Scientist: The target is a helix-turn-helix DNA binding domain protein from Gustavvirus.

Target sequence: MSAKRVNVHNILLAADARDAAVAIQRDPSLAAASVITRESQLYGLMVDEWHITERAASNMRDLNKMVRYLRARSALTETLRARGEL

Starting minibinder: METGKELIEKIENILKEAKRKFKEAPLSEKEKEEVFEKAVELAKKVEGASEEDRDEFYEKKVGILKILNQ

Predicted complex (target, then binder):
């Protein structure tokens, strides 16, 4: 049996819900992404790919911390996939 | 002038109706366009609402856009 199927998220990091709506309207491929506007919404998620809006990149208080977290979670996902555990 | 709460109710109803129709079949391009235009018209009105109400409104609009781009 393959590893238990878990929800792996593609993340859209946006400054707020309006920013997310604008981003999705401009790039519909982002519609499937999990919208994150606060750091607390990220914890516990299995992360694959991630995207950051211009406004989030310019305005988020803890951008560097969140980017480091996203990179670590995405690397974990890649590792688990290479081991056949996703 | 419509309040932020009234605008949230209206966009929530649009979202609920879109979800209901999508459960039965993918939305036609005409239906998608109609839903999108209704949401855009409401969004013009929400600019004067509180930040909290604008945020809740746009959470519903994100939900609509996700349905429309399925």
């Amino acid at each position: 049996m393959s590893a238990k199927r878990v929800n792996v998220h593609n993340i859209l990091l946006a400054a707020d819900a309006r920013d997310a709506a604008v981003a999705i309207q401009r790039d519909p491929s982002l519609a499937a992404a999990s919208v994150i506007t606060r750091e607390s919404q990220l914890y516990g998620l299995m992360v694959d790919e991630w995207h950051i809006t211009e406004r989030a990149a310019s305005n988020m208080r803890d951008l560097n911390k969140m980017v480091r977290y996203l990179r670590a979670r995405s690397a974990l996902t890649e590792t688990l996939r290479a081991r056949g555990e996703l | 002038m419509e309040t932020g709460k009234e605008l949230i109710e209206k966009i929530e109803n649009i979202l609920k109706e879109a979800k209901r129709k999508f459960k039965e079949a993918p939305l036609s391009e005409k239906e998608k366009e109609e839903v999108f235009e209704k949401a855009v018209e409401l969004a013009k009105k929400v600019e004067g609402a509180s930040e909290e109400d604008r945020d809740e409104f746009y959470e519903k609009k994100v939900g609509i856009l996700k349905i429309l781009n399925q």

Colleague: All structures and binding changes here are computed predictions, not measurements.

Scientist: Is E to W at position 47, in the binder's second helix, an upgrade over the starting design?

Colleague: No, it's a predicted downgrade. E47 forms a salt bridge with target R18, and with tryptophan the complex has no reliable pose. Losing the negative charge that complements the arginine is a likely cause, though added bulk could also matter.

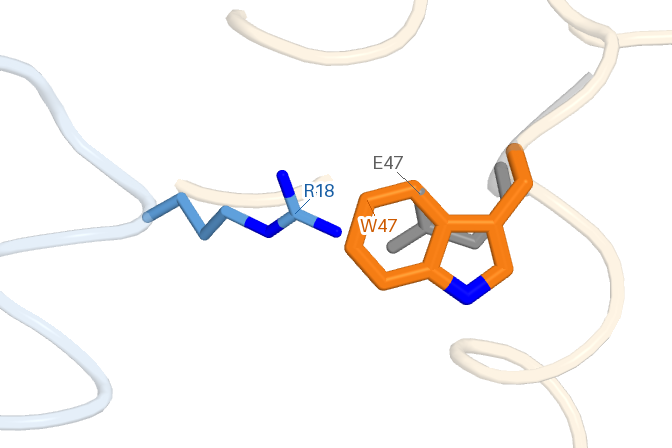
E to W at position 47 near target R18, overlaid on the earlier pose, with the old side chain gray, the new one orange and target residues blue. Here and below, any dashes link polar atoms that lie close in one sampled model; the text counts only contacts that most of the models share.

Scientist: Does V to Q at position 40, in the same helix, improve binding?

Colleague: Yes, predicted binding goes up, making this mutant the incumbent. Valine has no consistent target contact, while the longer, polar glutamine just reaches target Q25. Binder K61 also gains a hydrogen bond to Q25, and binder L65 packs against it, so the benefit may come partly through these neighbors.

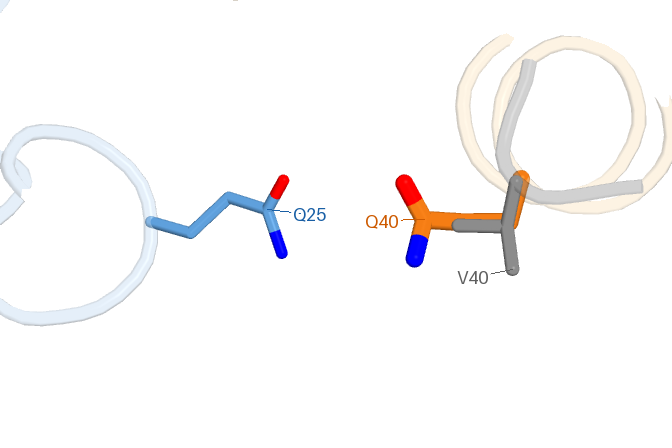
V to Q at position 40, with target Q25.

Scientist: If E to Q at position 59, in the third helix, were the only difference from the incumbent, would binding stay the same?

Colleague: No, it's expected to increase, and Q59 is kept. Both side chains only graze target A17, so the contacts don't explain the gain. Removing a negative charge not far from target D16 might help.

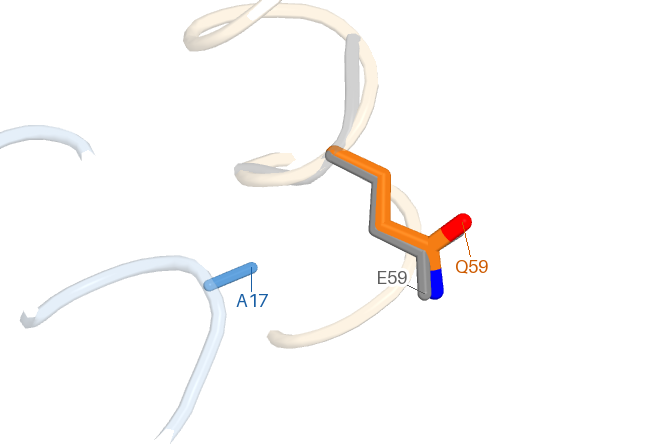
E to Q at position 59, with target A17.

Scientist: Is it true that K to M at position 61, also in the third helix, leaves binding unaffected?

Colleague: No, modelled binding rises, so M61 joins the incumbent. The lysine's hydrogen bond to target Q25 gives way to a faint contact with target A21. An uncharged, greasy side chain may suit the edge of this alanine-rich surface well enough to outweigh the lost bond.

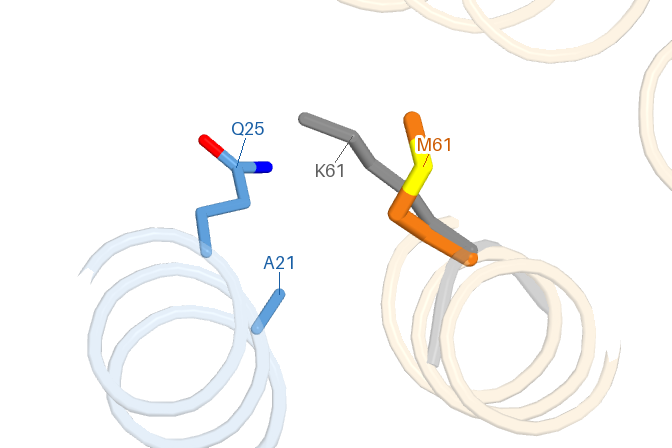
K to M at position 61, with target A21 and Q25.

Scientist: Is Q to F at position 59 an upgrade?

Colleague: No, it's a large predicted downgrade. Phenylalanine packs against target A17, which glutamine only brushes, so closer contact doesn't guarantee a better design. The rigid ring may be awkward to accommodate, but the contacts leave the drop unexplained.

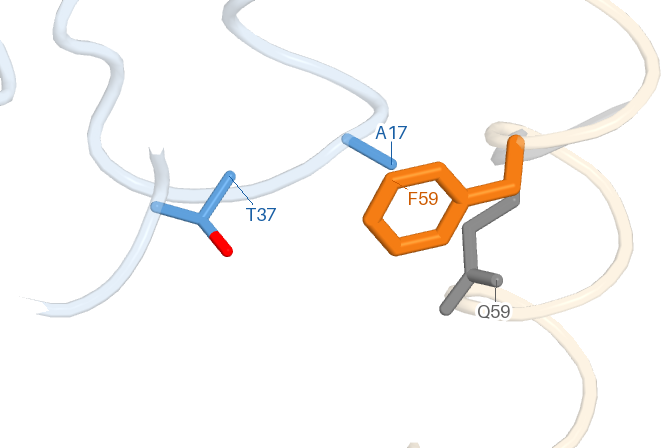
Q to F at position 59, with target A17 and T37.

Scientist: Does K to E at position 66, late in the third helix, strengthen binding?

Colleague: No, predicted binding is far worse. K66 hydrogen bonds to the backbone of target A31 and A33 and packs against A31, where a helix gives way to a loop. Lysine's positive tip suits backbone carbonyl oxygens, whereas glutamate would probably repel them. The mutant's placement is uncertain.

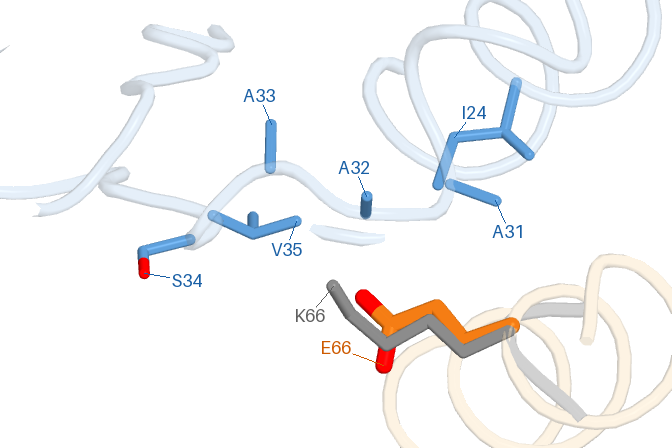
K to E at position 66, overlaid on the earlier pose, with target I24 and A31 through V35.

Scientist: With K to A at position 66 as the only difference, would binding stay the same?

Colleague: No, it's computed to fall sharply, again without a trustworthy pose. Alanine brings no negative charge, but its side chain cannot donate hydrogen bonds. That suggests lysine's own interactions matter, beyond simply avoiding repulsion.

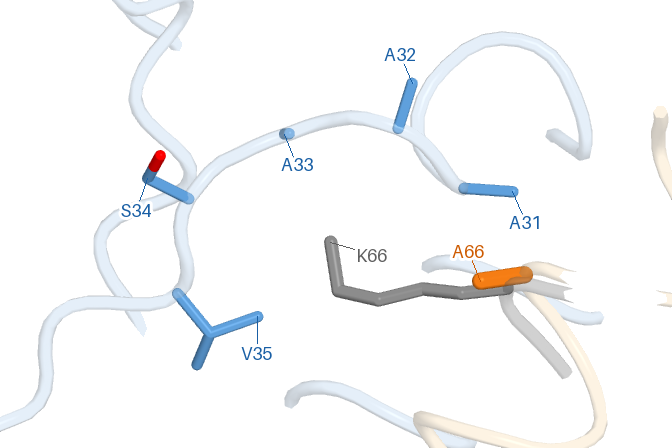
K to A at position 66, with target A31 through V35.

Scientist: Is binding unaffected by Y to R at position 58, in the third helix?

Colleague: No, predicted binding drops steeply. Y58 lies against target A17 and R18, and the mutant has no dependable pose. Arginine gives up the broad aromatic face and would put a positive charge near R18, either of which could hurt.

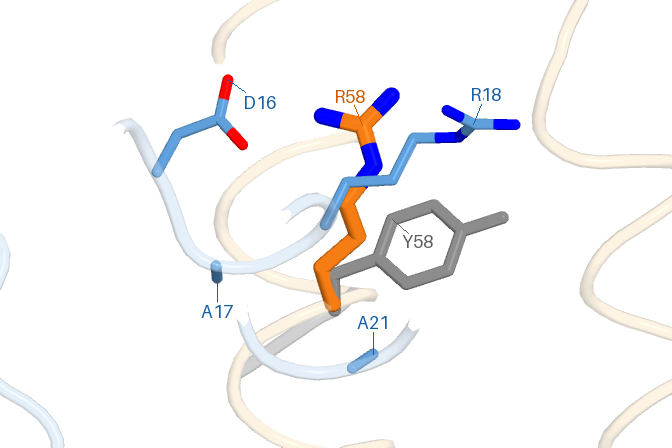
Y to R at position 58, overlaid on the earlier pose, with target D16, A17, R18 and A21.

Scientist: Is Y to M at position 58 an upgrade on the incumbent?

Colleague: No, it's a large downgrade in the predictions, with the docking unresolved. Methionine is hydrophobic and uncharged, so greasiness alone seems insufficient. Its flexible chain may not cover target A17 and R18 as tyrosine's flat ring does.

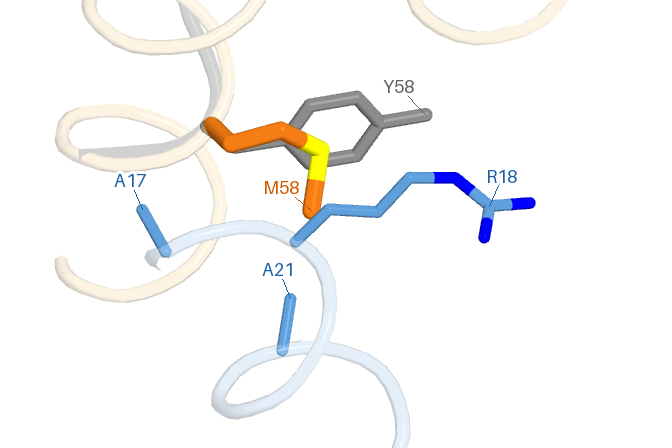
Y to M at position 58, overlaid on the earlier pose, with target A17, R18 and A21.

Scientist: Does Q to D at position 40 make it bind better?

Colleague: No, predicted binding stays about the same, and Q40 remains. The shorter aspartate loses the light touch on target Q25. That contact appears to contribute little in this design, since a polar residue without it does about as well.

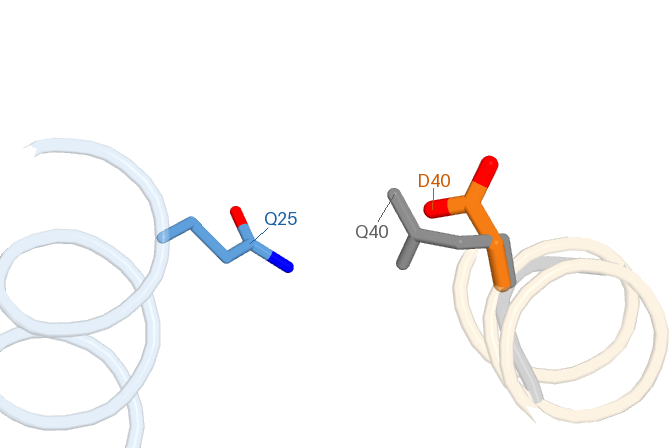
Q to D at position 40, with target Q25.

Scientist: If K to L at position 66 were the only change, would binding hold steady?

Colleague: No, it's expected to decrease greatly, and no convincing pose emerges. Leucine offers nonpolar bulk but cannot replace the hydrogen bonds to target A31 and A33. As with alanine and glutamate, the missing donor is a plausible cause.

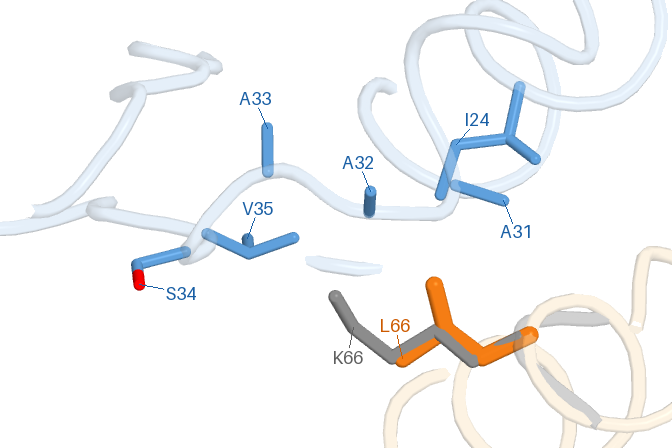
K to L at position 66, overlaid on the earlier pose, with target I24 and A31 through V35.

Scientist: Is it true that Y to F at position 58, together with K to E at position 66, leaves binding unaffected?

Colleague: No, modelled binding falls a long way, and the pose is unreliable. Phenylalanine keeps the ring that meets target A17 and R18, while glutamate removes the donor for the target's backbone. Since E66 alone is already very damaging, we can't tell whether tyrosine's hydroxyl matters.

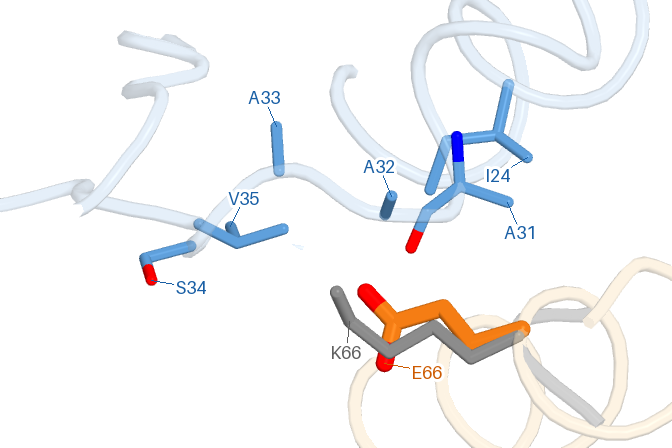
K to E at position 66 in the double mutant, overlaid on the earlier pose, with target I24 and A31 through V35.

Scientist: Is D to V at position 55, early in the third helix, an upgrade?

Colleague: No, it's a large predicted downgrade, with no settled pose. D55 only skims target D16 and A17, which hardly explains such a loss. Branched valine may sit poorly in the helix, or aspartate may help organize nearby binder side chains.

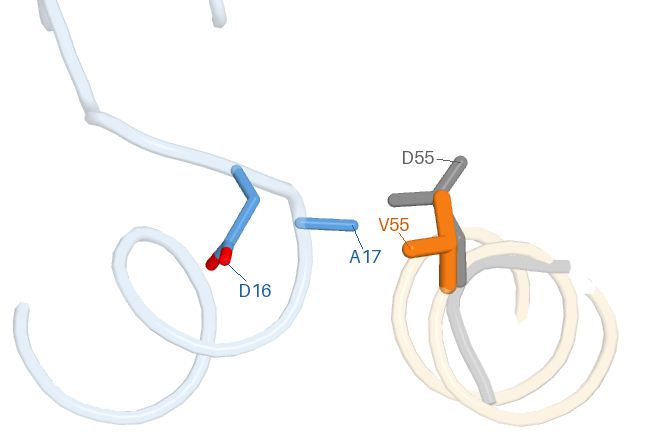
D to V at position 55, overlaid on the earlier pose, with target D16 and A17.

Scientist: Do A to S at position 39, in the second helix, and V to I at position 62, in the third, improve binding together?

Colleague: Yes, predicted binding goes up, and both enter the incumbent. Neither residue at 39 contacts the target consistently. V62 packs against target A20 and A21, and isoleucine, one carbon larger, also reaches A17 and V35. Binder Q40 now hydrogen bonds to target Q25, and binder Y58 extends its packing to A21. Binder K66 stops packing against A31 but keeps its hydrogen bonds. Better filling of a nonpolar patch is plausible, though neither mutation is tested alone, so neither gets the credit.

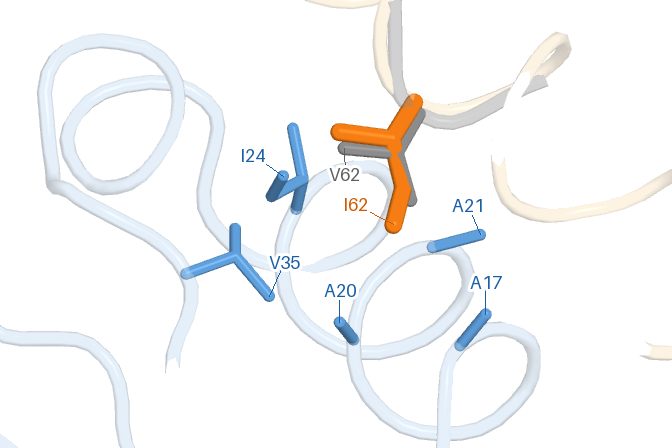
V to I at position 62 in the double mutant, with target A17, A20, A21, I24 and V35.

Scientist: Would binding remain the same with only Y to E at position 58?

Colleague: No, it's predicted to plunge, leaving the pose in doubt. Tyrosine now covers target A17, R18 and A21. Glutamate could in principle pair with R18, but that evidently doesn't compensate, probably because the ring's packing is gone.

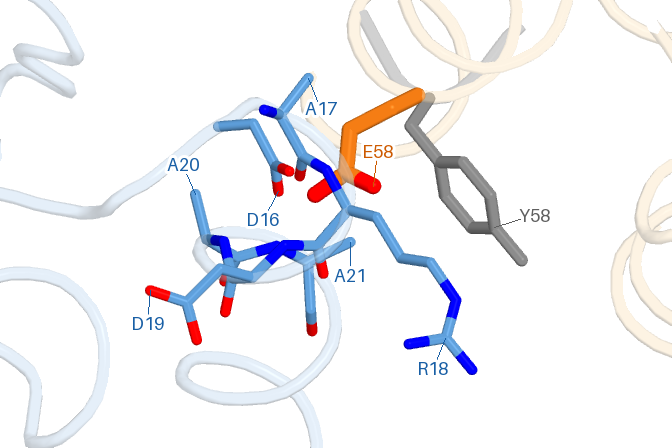
Y to E at position 58, overlaid on the earlier pose, with target D16 through A21.

Scientist: Is binding unaffected by F to T at position 36, in the second helix, plus K to L at position 66?

Colleague: No, computed binding drops heavily. F36 packs against target Q25, while the smaller threonine makes no lasting contact. L66 packs against target A31 and A32, but the backbone hydrogen bonds disappear. Binder Q40 also loses its bond to Q25, and binder I62 its packing against A20. Leucine at 66 does badly by itself in an earlier design, so threonine's share is unclear.

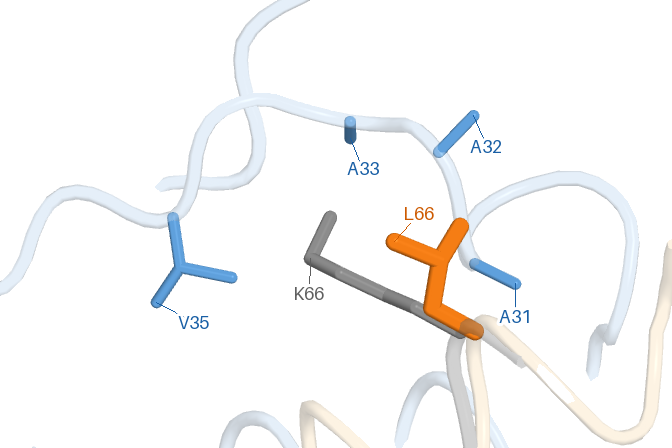
K to L at position 66 in the double mutant, with target A31, A32, A33 and V35.

Scientist: Is Q to L at position 40 an upgrade over the incumbent?

Colleague: No, it's a predicted downgrade. Glutamine's amide hydrogen bonds to target Q25, which leucine merely brushes. Alongside the earlier valine and aspartate results, this suggests a preference for polarity here, even if that particular bond isn't always needed.

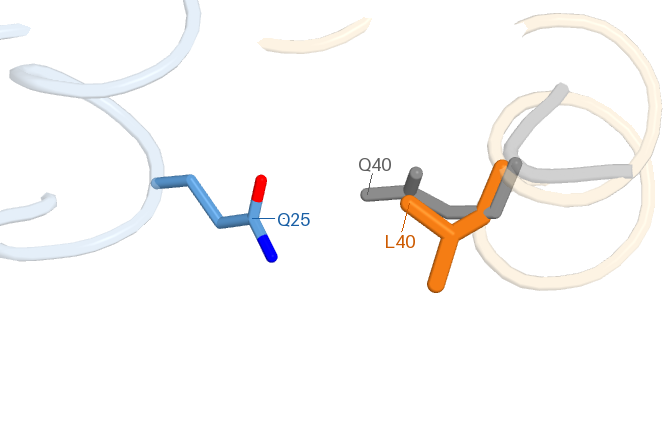
Q to L at position 40, with target Q25.

Scientist: Does Y to Q at position 58 help binding?

Colleague: No, predicted binding is much worse, and the mutant can't be placed with confidence. Neutral, polar glutamine fares poorly, as do arginine, methionine and glutamate. All lack an aromatic ring, which points to tyrosine's flat surface against target A17, R18 and A21 as the important feature.

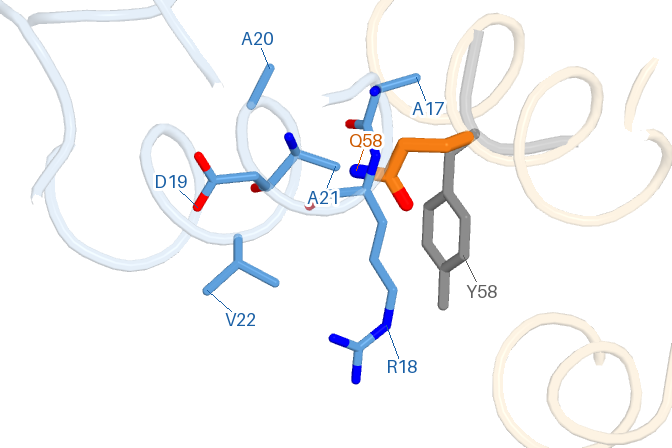
Y to Q at position 58, overlaid on the earlier pose, with target A17 through V22.

Scientist: Which design comes out best overall?

Colleague: The one carrying S39, Q40, Q59, M61 and I62. It is predicted to bind far better than the start, with a confidently modelled interface.

Final sequence: METGKELIEKIENILKEAKRKFKEAPLSEKEKEEVFEKSQELAKKVEGASEEDRDEFYQKMIGILKILNQ

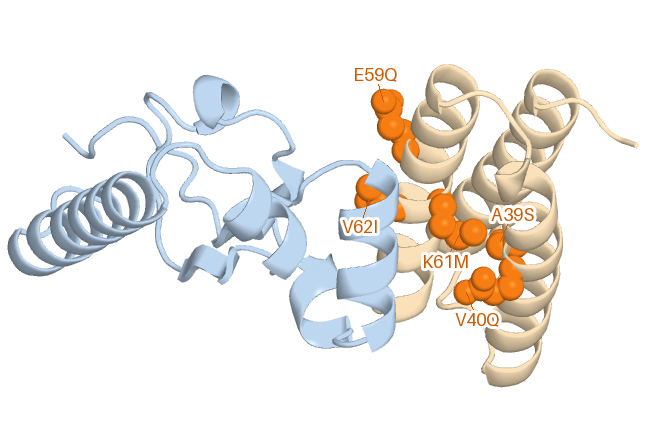
The final complex, with the target pale blue, the binder pale orange and side chains that differ from the start as orange spheres.

Scientist: So what does this target want from a binder?

Colleague: The predictions favor nonpolar packing across its alanine-rich helix, flanked by specific polar interactions. On the binder, Y58 lays a ring over target A17, R18 and A21, and I62 covers target A17, A20, A21 and V35. On one side, acidic E47 pairs with target R18. On the other, K66 donates hydrogen bonds to the backbone of target A31 and A33.

Around target Q25, the favored design has polar Q40 and packing from F36 and L65, with L65 also meeting target A21 and I24. Binder N69 rests against target P28 and A31. The individual contributions of F36, L65 and N69 remain untested.

At the binder's margins, the predictions favor keeping D55 and choosing Q59 and M61. They argue against losing the ring at 58 or the lysine at 66, and against putting hydrophobic side chains at 40, 47, 55 or 59, even where one adds contact.